# Changing a minibinder against a carbon-nitrogen hydrolase

The target is a nitrilase-related carbon-nitrogen hydrolase from Actinomycetes.

Target sequence: MGENLVVAAVQPRVLDGDVEANVASHAESIISADARLVVFPELSLTGYRVDAEPVDLAGDAVAELVRACAATRSVALAGAPVETPGGRFIAMVRVDAAGVTVAYRKTF

Starting binder: MTVELTREQYEIIEEALPAIWASGPAGYAEERERIDRIVIRLLRQAPKLSPAELRAEVREAMREAQ

The predicted pose of the binder on its target:
């Protein structure tokens, strides 16, 4: 990382409802971009279907993204629906080597 | 796409992106695409702007996202 910082905006192929495949493609994009910040489209982890299953942010699927960020020392911003006892939200998550945090969420 | 930013531009952008997304209405396909276009335009402009100009563009992007 020199004196400038690279930001990548990427649009990986998204397979509606296939979170495992989408996480793999996001991780590949993070590795390939090798940027300080990798920005993905909103809902990129699940696609646009209204019936998309919420993503478990503590689950094994998103751990692959954490590993990719750790390998490249990058931050990723990605979107997914999440469900809590308080309701279902569209979340933007921030992923880095330390884990996943919710940067923002929207109600319907 | 990629852009290269100075550290100050980067810090402004990293803080700004969640705020821009938060400014937009909840929705699926059409709302997502509109907000994504606002973000991409901001990123393309960022390397050409001073920090003060970039902060102003972020404020405009947040208003446009609404």
């Amino acid at each position: 990382m020199g004196e400038n910082l690279v930001v990548a905006a990427v649009q990986p192929r998204v397979l509606d409802g296939d979170v495992e495949a989408n996480v793999a493609s996001h991780a590949e994009s993070i590795i390939s971009a090798d940027a300080r910040l990798v920005v993905f489209p909103e809902l990129s982890l699940t696609g646009y279907r209204v019936d998309a299953e919420p993503v478990d942010l503590a689950g094994d699927a998103v751990a692959e993204l954490v590993r990719a960020c750790a390998a490249t020392r990058s931050v990723a911003l990605a979107g997914a629906p999440v469900e809590t006892p308080g309701g279902r939200f569209i979340a933007m998550v921030r992923v880095d080597a330390a884990g996943v945090t919710v940067a923002y969420r929207k109600t319907f | 796409m990629t852009v290269e930013l100075t550290r100050e531009q980067y810090e402004i952008i990293e803080e700004a992106l969640p705020a821009i997304w938060a400014s937009g209405p909840a929705g699926y396909a059409e709302e997502r695409e509109r907000i994504d276009r606002i973000v991409i335009r901001l990123l393309r402009q960022a390397p050409k702007l001073s920090p003060a100009e970039l902060r102003a563009e972020v404020r405009e992007a947040m208003r446009e996202a609404q």

All structures and outcomes here are computed predictions, not experimental measurements.

## 1. Y28E+D36N

After Y28E+D36N, does the binder bind more or less avidly?

Result: More avidly, the prediction suggests, and this becomes the working design. In the binder's loop, Glu28 largely gives up tyrosine's packing against target Val50 and Phe108. In helix 2, Asn36 meets target Gln11, whereas aspartate lay against Pro41. A neutral amide may suit that polar neighbour, though neither change is tested alone.

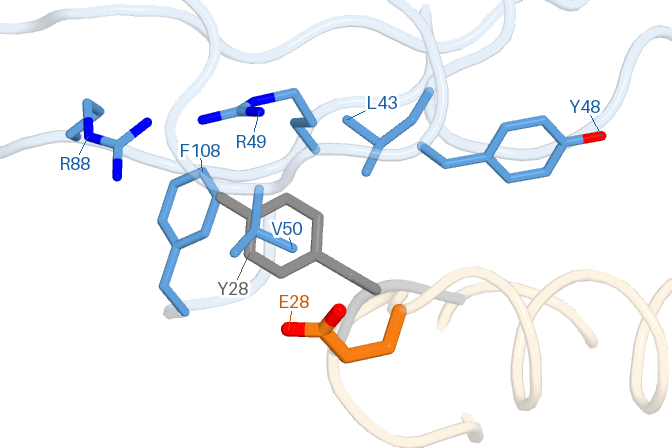
Y28E near target Tyr48, Val50 and Phe108, with the old side chain gray, the new one orange and target residues blue. In every panel, a dashed line is a polar contact in that particular model; only those that persist from model to model count as bonds in the text.

## 2. W21I+A22L

How does W21I+A22L affect the thermodynamic favourability of binding?

Result: It is predicted to rise, and both changes join the working design. In helix 1, Ile21 keeps tryptophan's contacts with target Pro41, Glu42 and Met92 but loses Tyr104 and a hydrogen bond to Lys106. Leu22 takes up both and reaches target Ile90, Ala91 and Met92, where alanine touched only Tyr104. The pair probably fills this largely hydrophobic surface better.

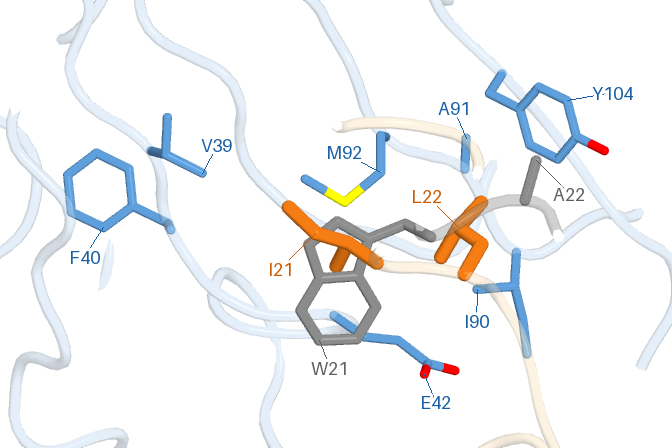
W21I+A22L beside target Glu42, Ile90, Met92 and Tyr104.

## 3. V3L+E4Q+L5N+E14G

Is V3L+E4Q+L5N+E14G affinity-enhancing, affinity-reducing or neutral?

Result: Strongly affinity-reducing in the prediction, so it is dropped. No reliable bound arrangement emerges. Binder residues 3 to 5 had formed a strand alongside target Asn4, Leu5 and Val7, while Glu14 in helix 1 made a salt bridge to target Arg94. Asparagine removes a hydrophobic side chain, and glycine removes the charge and may loosen the helix, but blame cannot be apportioned.

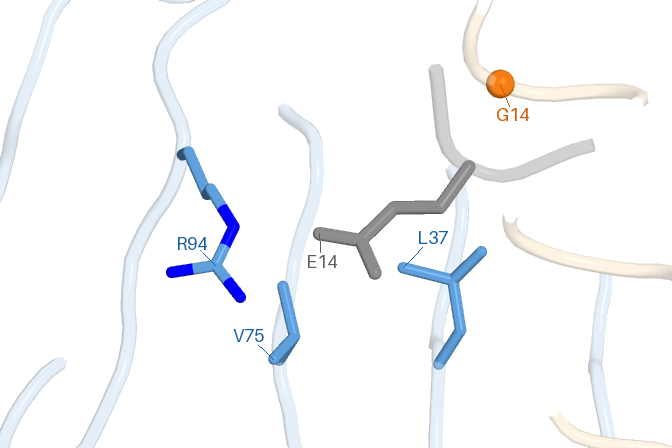
E14G, laid onto the earlier design's pose, near target Leu37, Val75 and Arg94.

## 4. E4N+L43K

Does E4N+L43K bind less well than the working design?

Result: Yes, far less well by prediction, and it is discarded. The shorter side chain at strand position 4 loses its hydrogen bond to target Asn4. In helix 2, Lys43 retains leucine's contact with target Val7 and adds Ala9, but putting a charge against these nonpolar residues is probably costly.

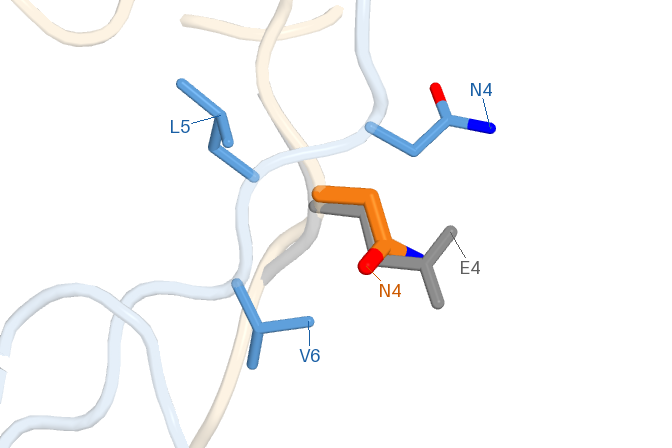
E4N beside target Asn4, Leu5 and Val6.

## 5. P18E+A19D

Would P18E+A19D bind less well than the working design?

Result: Yes, predicted binding is much weaker, and the working design stays. In helix 1, Pro18 nestled against target Leu77, Met92, Ala103 and Tyr104; glutamate keeps only Ala103. Asp19 loses alanine's contact with target Tyr104. Two carboxylates seem ill suited to this hydrophobic patch.

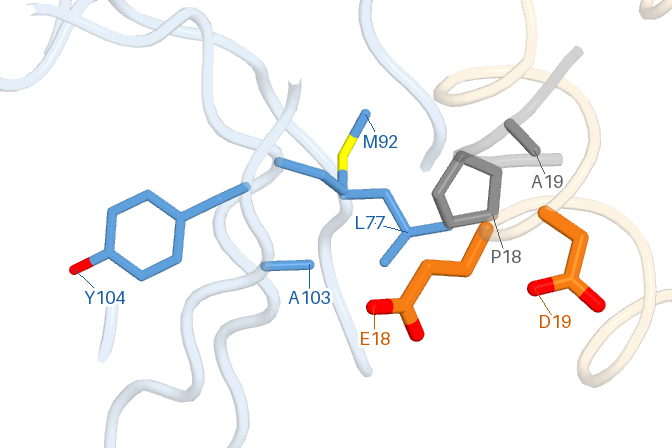
P18E+A19D near target Leu77, Met92, Ala103 and Tyr104.

## 6. E4H+R32L

Does E4H+R32L hold the target more tightly?

Result: Seemingly not; the modelled grip stays similar, and neither change is kept. On the binder's strand, His4 preserves the hydrogen bond to target Asn4 and adds contact with Val6. In helix 2, Leu32 touches target Tyr48, as arginine did, plus Glu42. The extra contacts bring no evident gain.

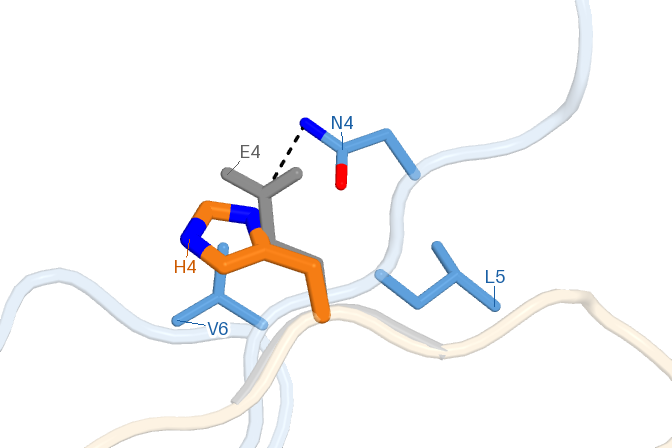
E4H beside target Asn4, Leu5 and Val6.

## 7. M1F+A26K

After M1F+A26K, is binding more or less avid?

Result: Much less avid, as computed, so the variant is set aside. At the strand's start, Phe1 keeps the backbone hydrogen bond to target Ala9 but loses methionine's packing there. In the loop, Lys26 extends beyond alanine's partner, target Ile90, to Lys106 and Phe108, and hydrogen-bonds to the Thr107 and Phe108 backbone. Lost packing or neighbouring positive charges may outweigh these gains.

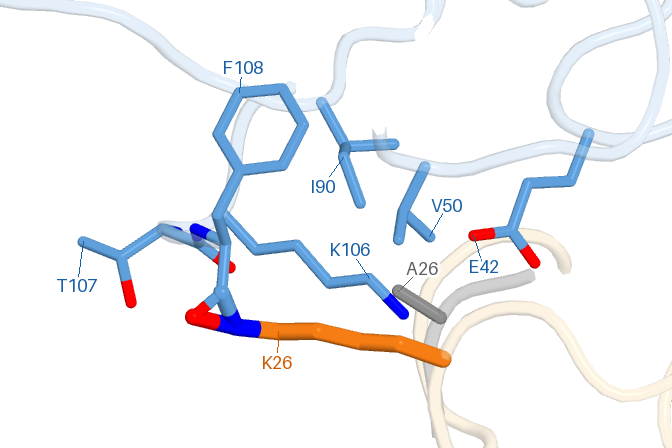
A26K near target Ile90, Lys106, Thr107 and Phe108.

## 8. L22W+R32F

What does L22W+R32F do to the favourability of binding?

Result: It falls sharply in the prediction, and the variant is dropped. In helix 1, Trp22 keeps most of leucine's partners but loses target Arg105 and the hydrogen bond to Lys106. Binder Ile21 also leaves target Pro41 and Glu42, suggesting that tryptophan is too bulky. Phe32 in helix 2 adds target Glu42 to Tyr48, as leucine did there, but its ring could also contribute to the loss.

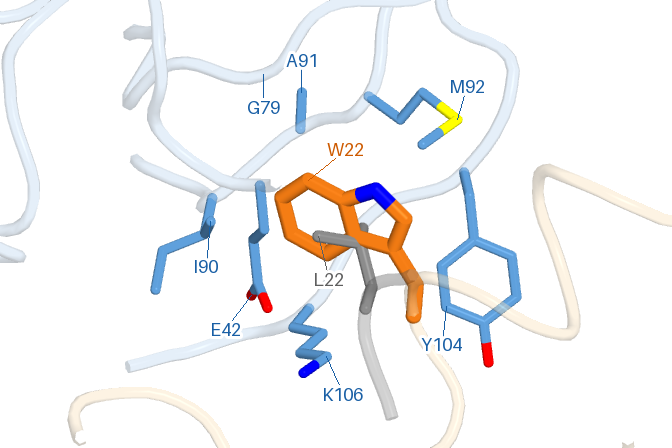
L22W among target Glu42, Ile90, Met92, Tyr104 and Lys106.

## 9. E14P+N36P

Does E14P+N36P count as affinity-enhancing, affinity-reducing or neutral?

Result: It is predicted to reduce affinity greatly and is not kept. Pro14 loses the salt bridge to target Arg94 and only grazes Leu37. Pro36 loses asparagine's hydrogen bond and packing with target Gln11. Both sit within helices, which proline can distort because it has no backbone hydrogen to donate.

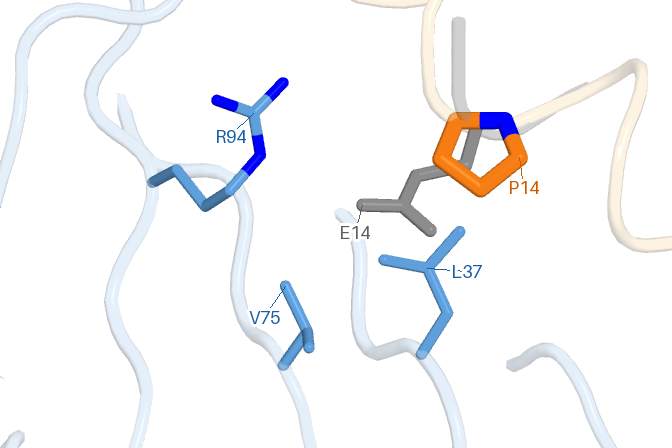
E14P near target Leu37, Val75 and Arg94.

## 10. Y10M+E14D

Does Y10M+E14D bind less well than the working design?

Result: Yes, modelled binding is weaker, so the working design stands. In helix 1, Met10 retains tyrosine's partners, target Leu5, Val7, Arg36 and Leu37, and Asp14 still pairs with target Arg94. Elsewhere, binder Glu4, Asn36 and Leu43 lose contacts. Replacing a broad ring and shortening the acid may shift how the binder sits.

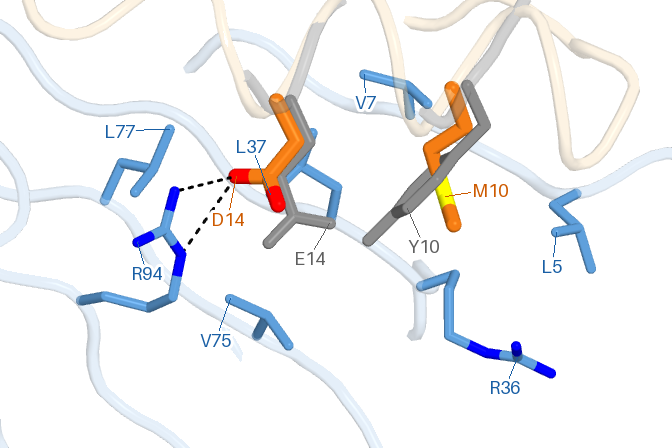
Y10M+E14D near target Leu5, Val7, Arg36, Leu37 and Arg94.

## 11. Y10P+L22A

Would Y10P+L22A bind less well than the working design?

Result: Yes, far less well according to the prediction, and it is discarded. Of tyrosine's partners, Pro10 keeps only target Leu5. Ala22 retains the hydrogen bond to target Lys106 but packs only against Tyr104. Helix 1 thus loses much of its hydrophobic contact at two sites, and proline may also bend it.

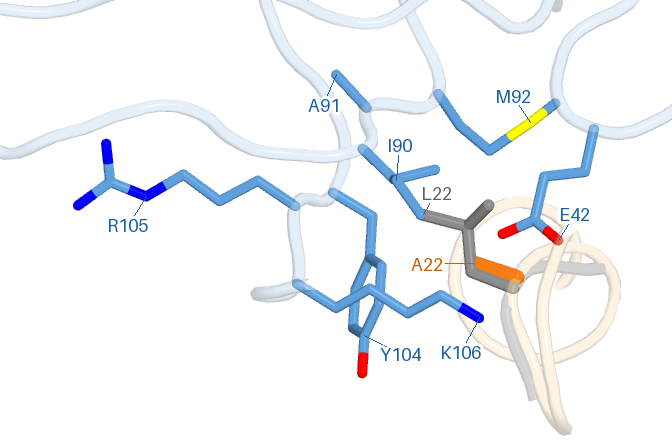
L22A near target Ile90, Met92, Tyr104 and Lys106.

## 12. V3L+R7Q

Does V3L+R7Q grip the target more tightly?

Result: Seemingly not; its predicted grip loosens, and it is dropped. On the strand, Leu3 keeps the backbone hydrogen bond to target Val7 and adds packing there. In helix 1, Gln7 removes a positive charge near target Arg36 but scarcely reaches target Leu5, which arginine lay against. Binder Thr2 and Leu43 also lose contacts, so lost packing may outweigh any relief of repulsion.

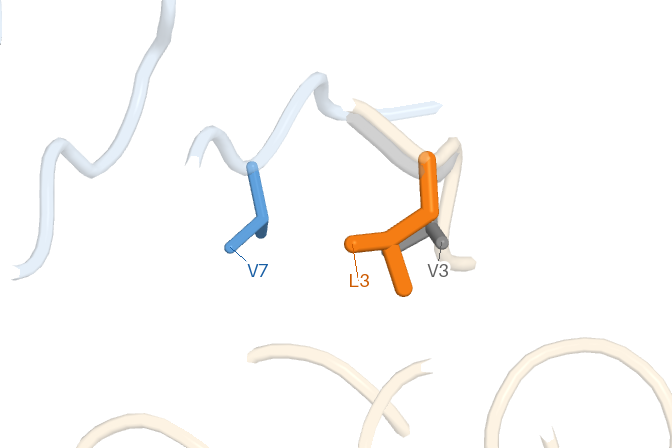
V3L beside target Val7.

## 13. E4Y+P18A+A19F+R32K

With E4Y+P18A+A19F+R32K, does the binder bind more or less avidly?

Result: Less avidly, by prediction, so none of these changes is kept. Tyr4 on the strand gains target Val6 but loses the hydrogen bond to Asn4. In helix 1, Ala18 gives up target Leu77 and Tyr104, while Phe19 gains no partner beyond Tyr104. Lys32 in helix 2 still touches target Tyr48. The losses at positions 4 and 18 are plausible causes.

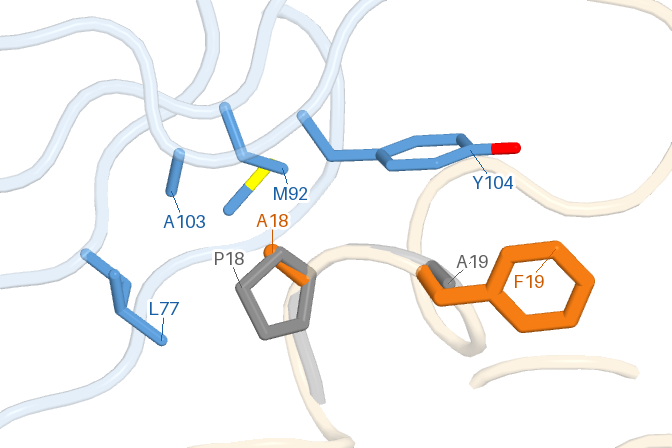
P18A+A19F near target Leu77, Met92, Ala103 and Tyr104.

## 14. P25I+K48G

How is the favourability of binding affected by P25I+K48G?

Result: It is essentially unaffected in the prediction, and the working design stays. Loop residue Pro25 only brushed target Glu42 and Lys106, and isoleucine makes no lasting contact. Position 48 in the binder's helix 2 makes none as either lysine or glycine, so there is probably little to lose.

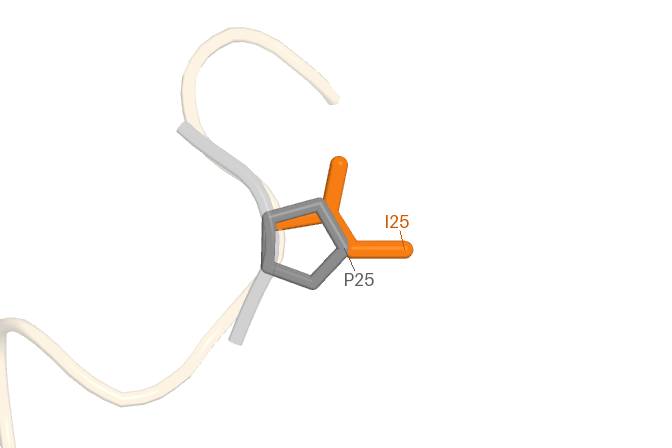
P25I, with no target residue close enough to be drawn.

## 15. S23A+A29P+R32V+E57Q

Is S23A+A29P+R32V+E57Q affinity-enhancing, affinity-reducing or neutral?

Result: Affinity-enhancing, as predicted, and it becomes the working design. At the start of helix 2, where proline is readily accommodated, Pro29 gains contact with target Tyr48. Val32 keeps Tyr48 and adds target Glu42. Binder Gly27 and Glu28 now form backbone hydrogen bonds to Tyr48, suggesting a better-seated loop. Ala23 in that loop loses serine's glancing contact with target Lys106, and position 57 in helix 3 stays out of contact. No single change can be credited.

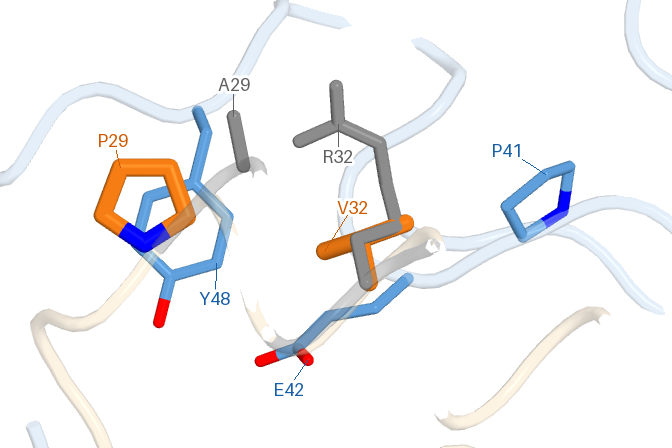
R32V and A29P beside target Pro41, Glu42 and Tyr48.

## 16. L5M+L43Y

Does L5M+L43Y bind less well than the working design?

Result: Yes, computed binding is much weaker, and it is discarded. On the strand, Met5 preserves the contacts with target Leu5 and Val7. In helix 2, Tyr43 reaches beyond target Val7 to Ala8 and Ala9. However, binder Met1 loses its packing against Ala9, and the loop loses its hydrogen bonds to target Tyr48. The larger ring may be displacing the binder.

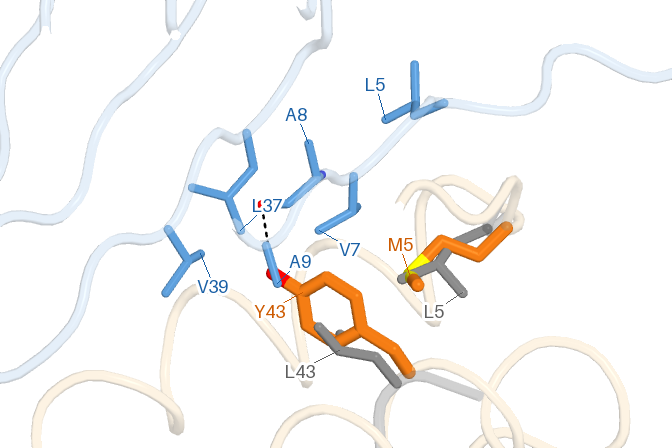
L5M+L43Y near target Leu5, Val7, Ala8 and Ala9.

## What the target wants

The best design is variant 15, carrying Y28E+D36N+W21I+A22L+S23A+A29P+R32V+E57Q. It is predicted to bind far better than the starting binder.

Final binder: MTVELTREQYEIIEEALPAIILAGPAGEPEEVERINRIVIRLLRQAPKLSPAELRAQVREAMREAQ

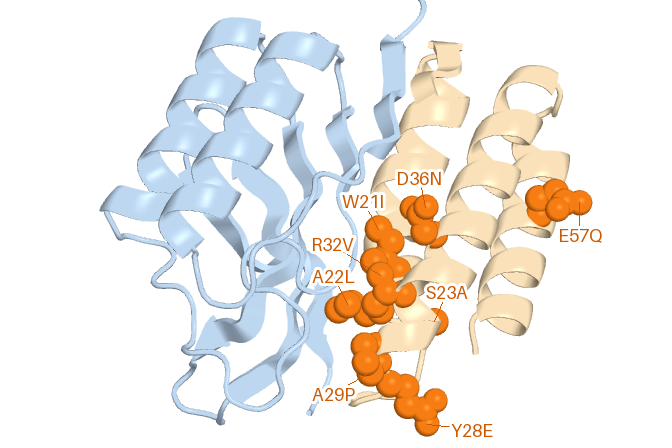
The final complex, with the target pale blue, the binder pale orange and side chains that differ from the start as orange spheres.

The predictions favor a binder strand at positions 1 to 5 paired with target residues 4 to 9, retaining Met1, Val3 and Leu5, with a side chain at position 4 that can hydrogen-bond to target Asn4. Binder Leu43 covers target Val7 nearby.

In helix 1, they favor Tyr10 against target Leu5, Val7 and Leu37, and glutamate at 14 for target Arg94. Compact hydrophobic residues, Pro18, Ile21 and Leu22, suit the surface around target Met92 and Tyr104. In helix 2, nonpolar Pro29 and Val32 suit target Tyr48, and the Asn36 amide suits target Gln11.

The predictions disfavor variants with charges at binder positions 18, 19 or 43, large rings at 22 or 43, alanine at 22, or proline at 10, 14 or 36. Because changes always come in groups, these preferences are inferences, and extra contacts alone do not ensure better predicted binding.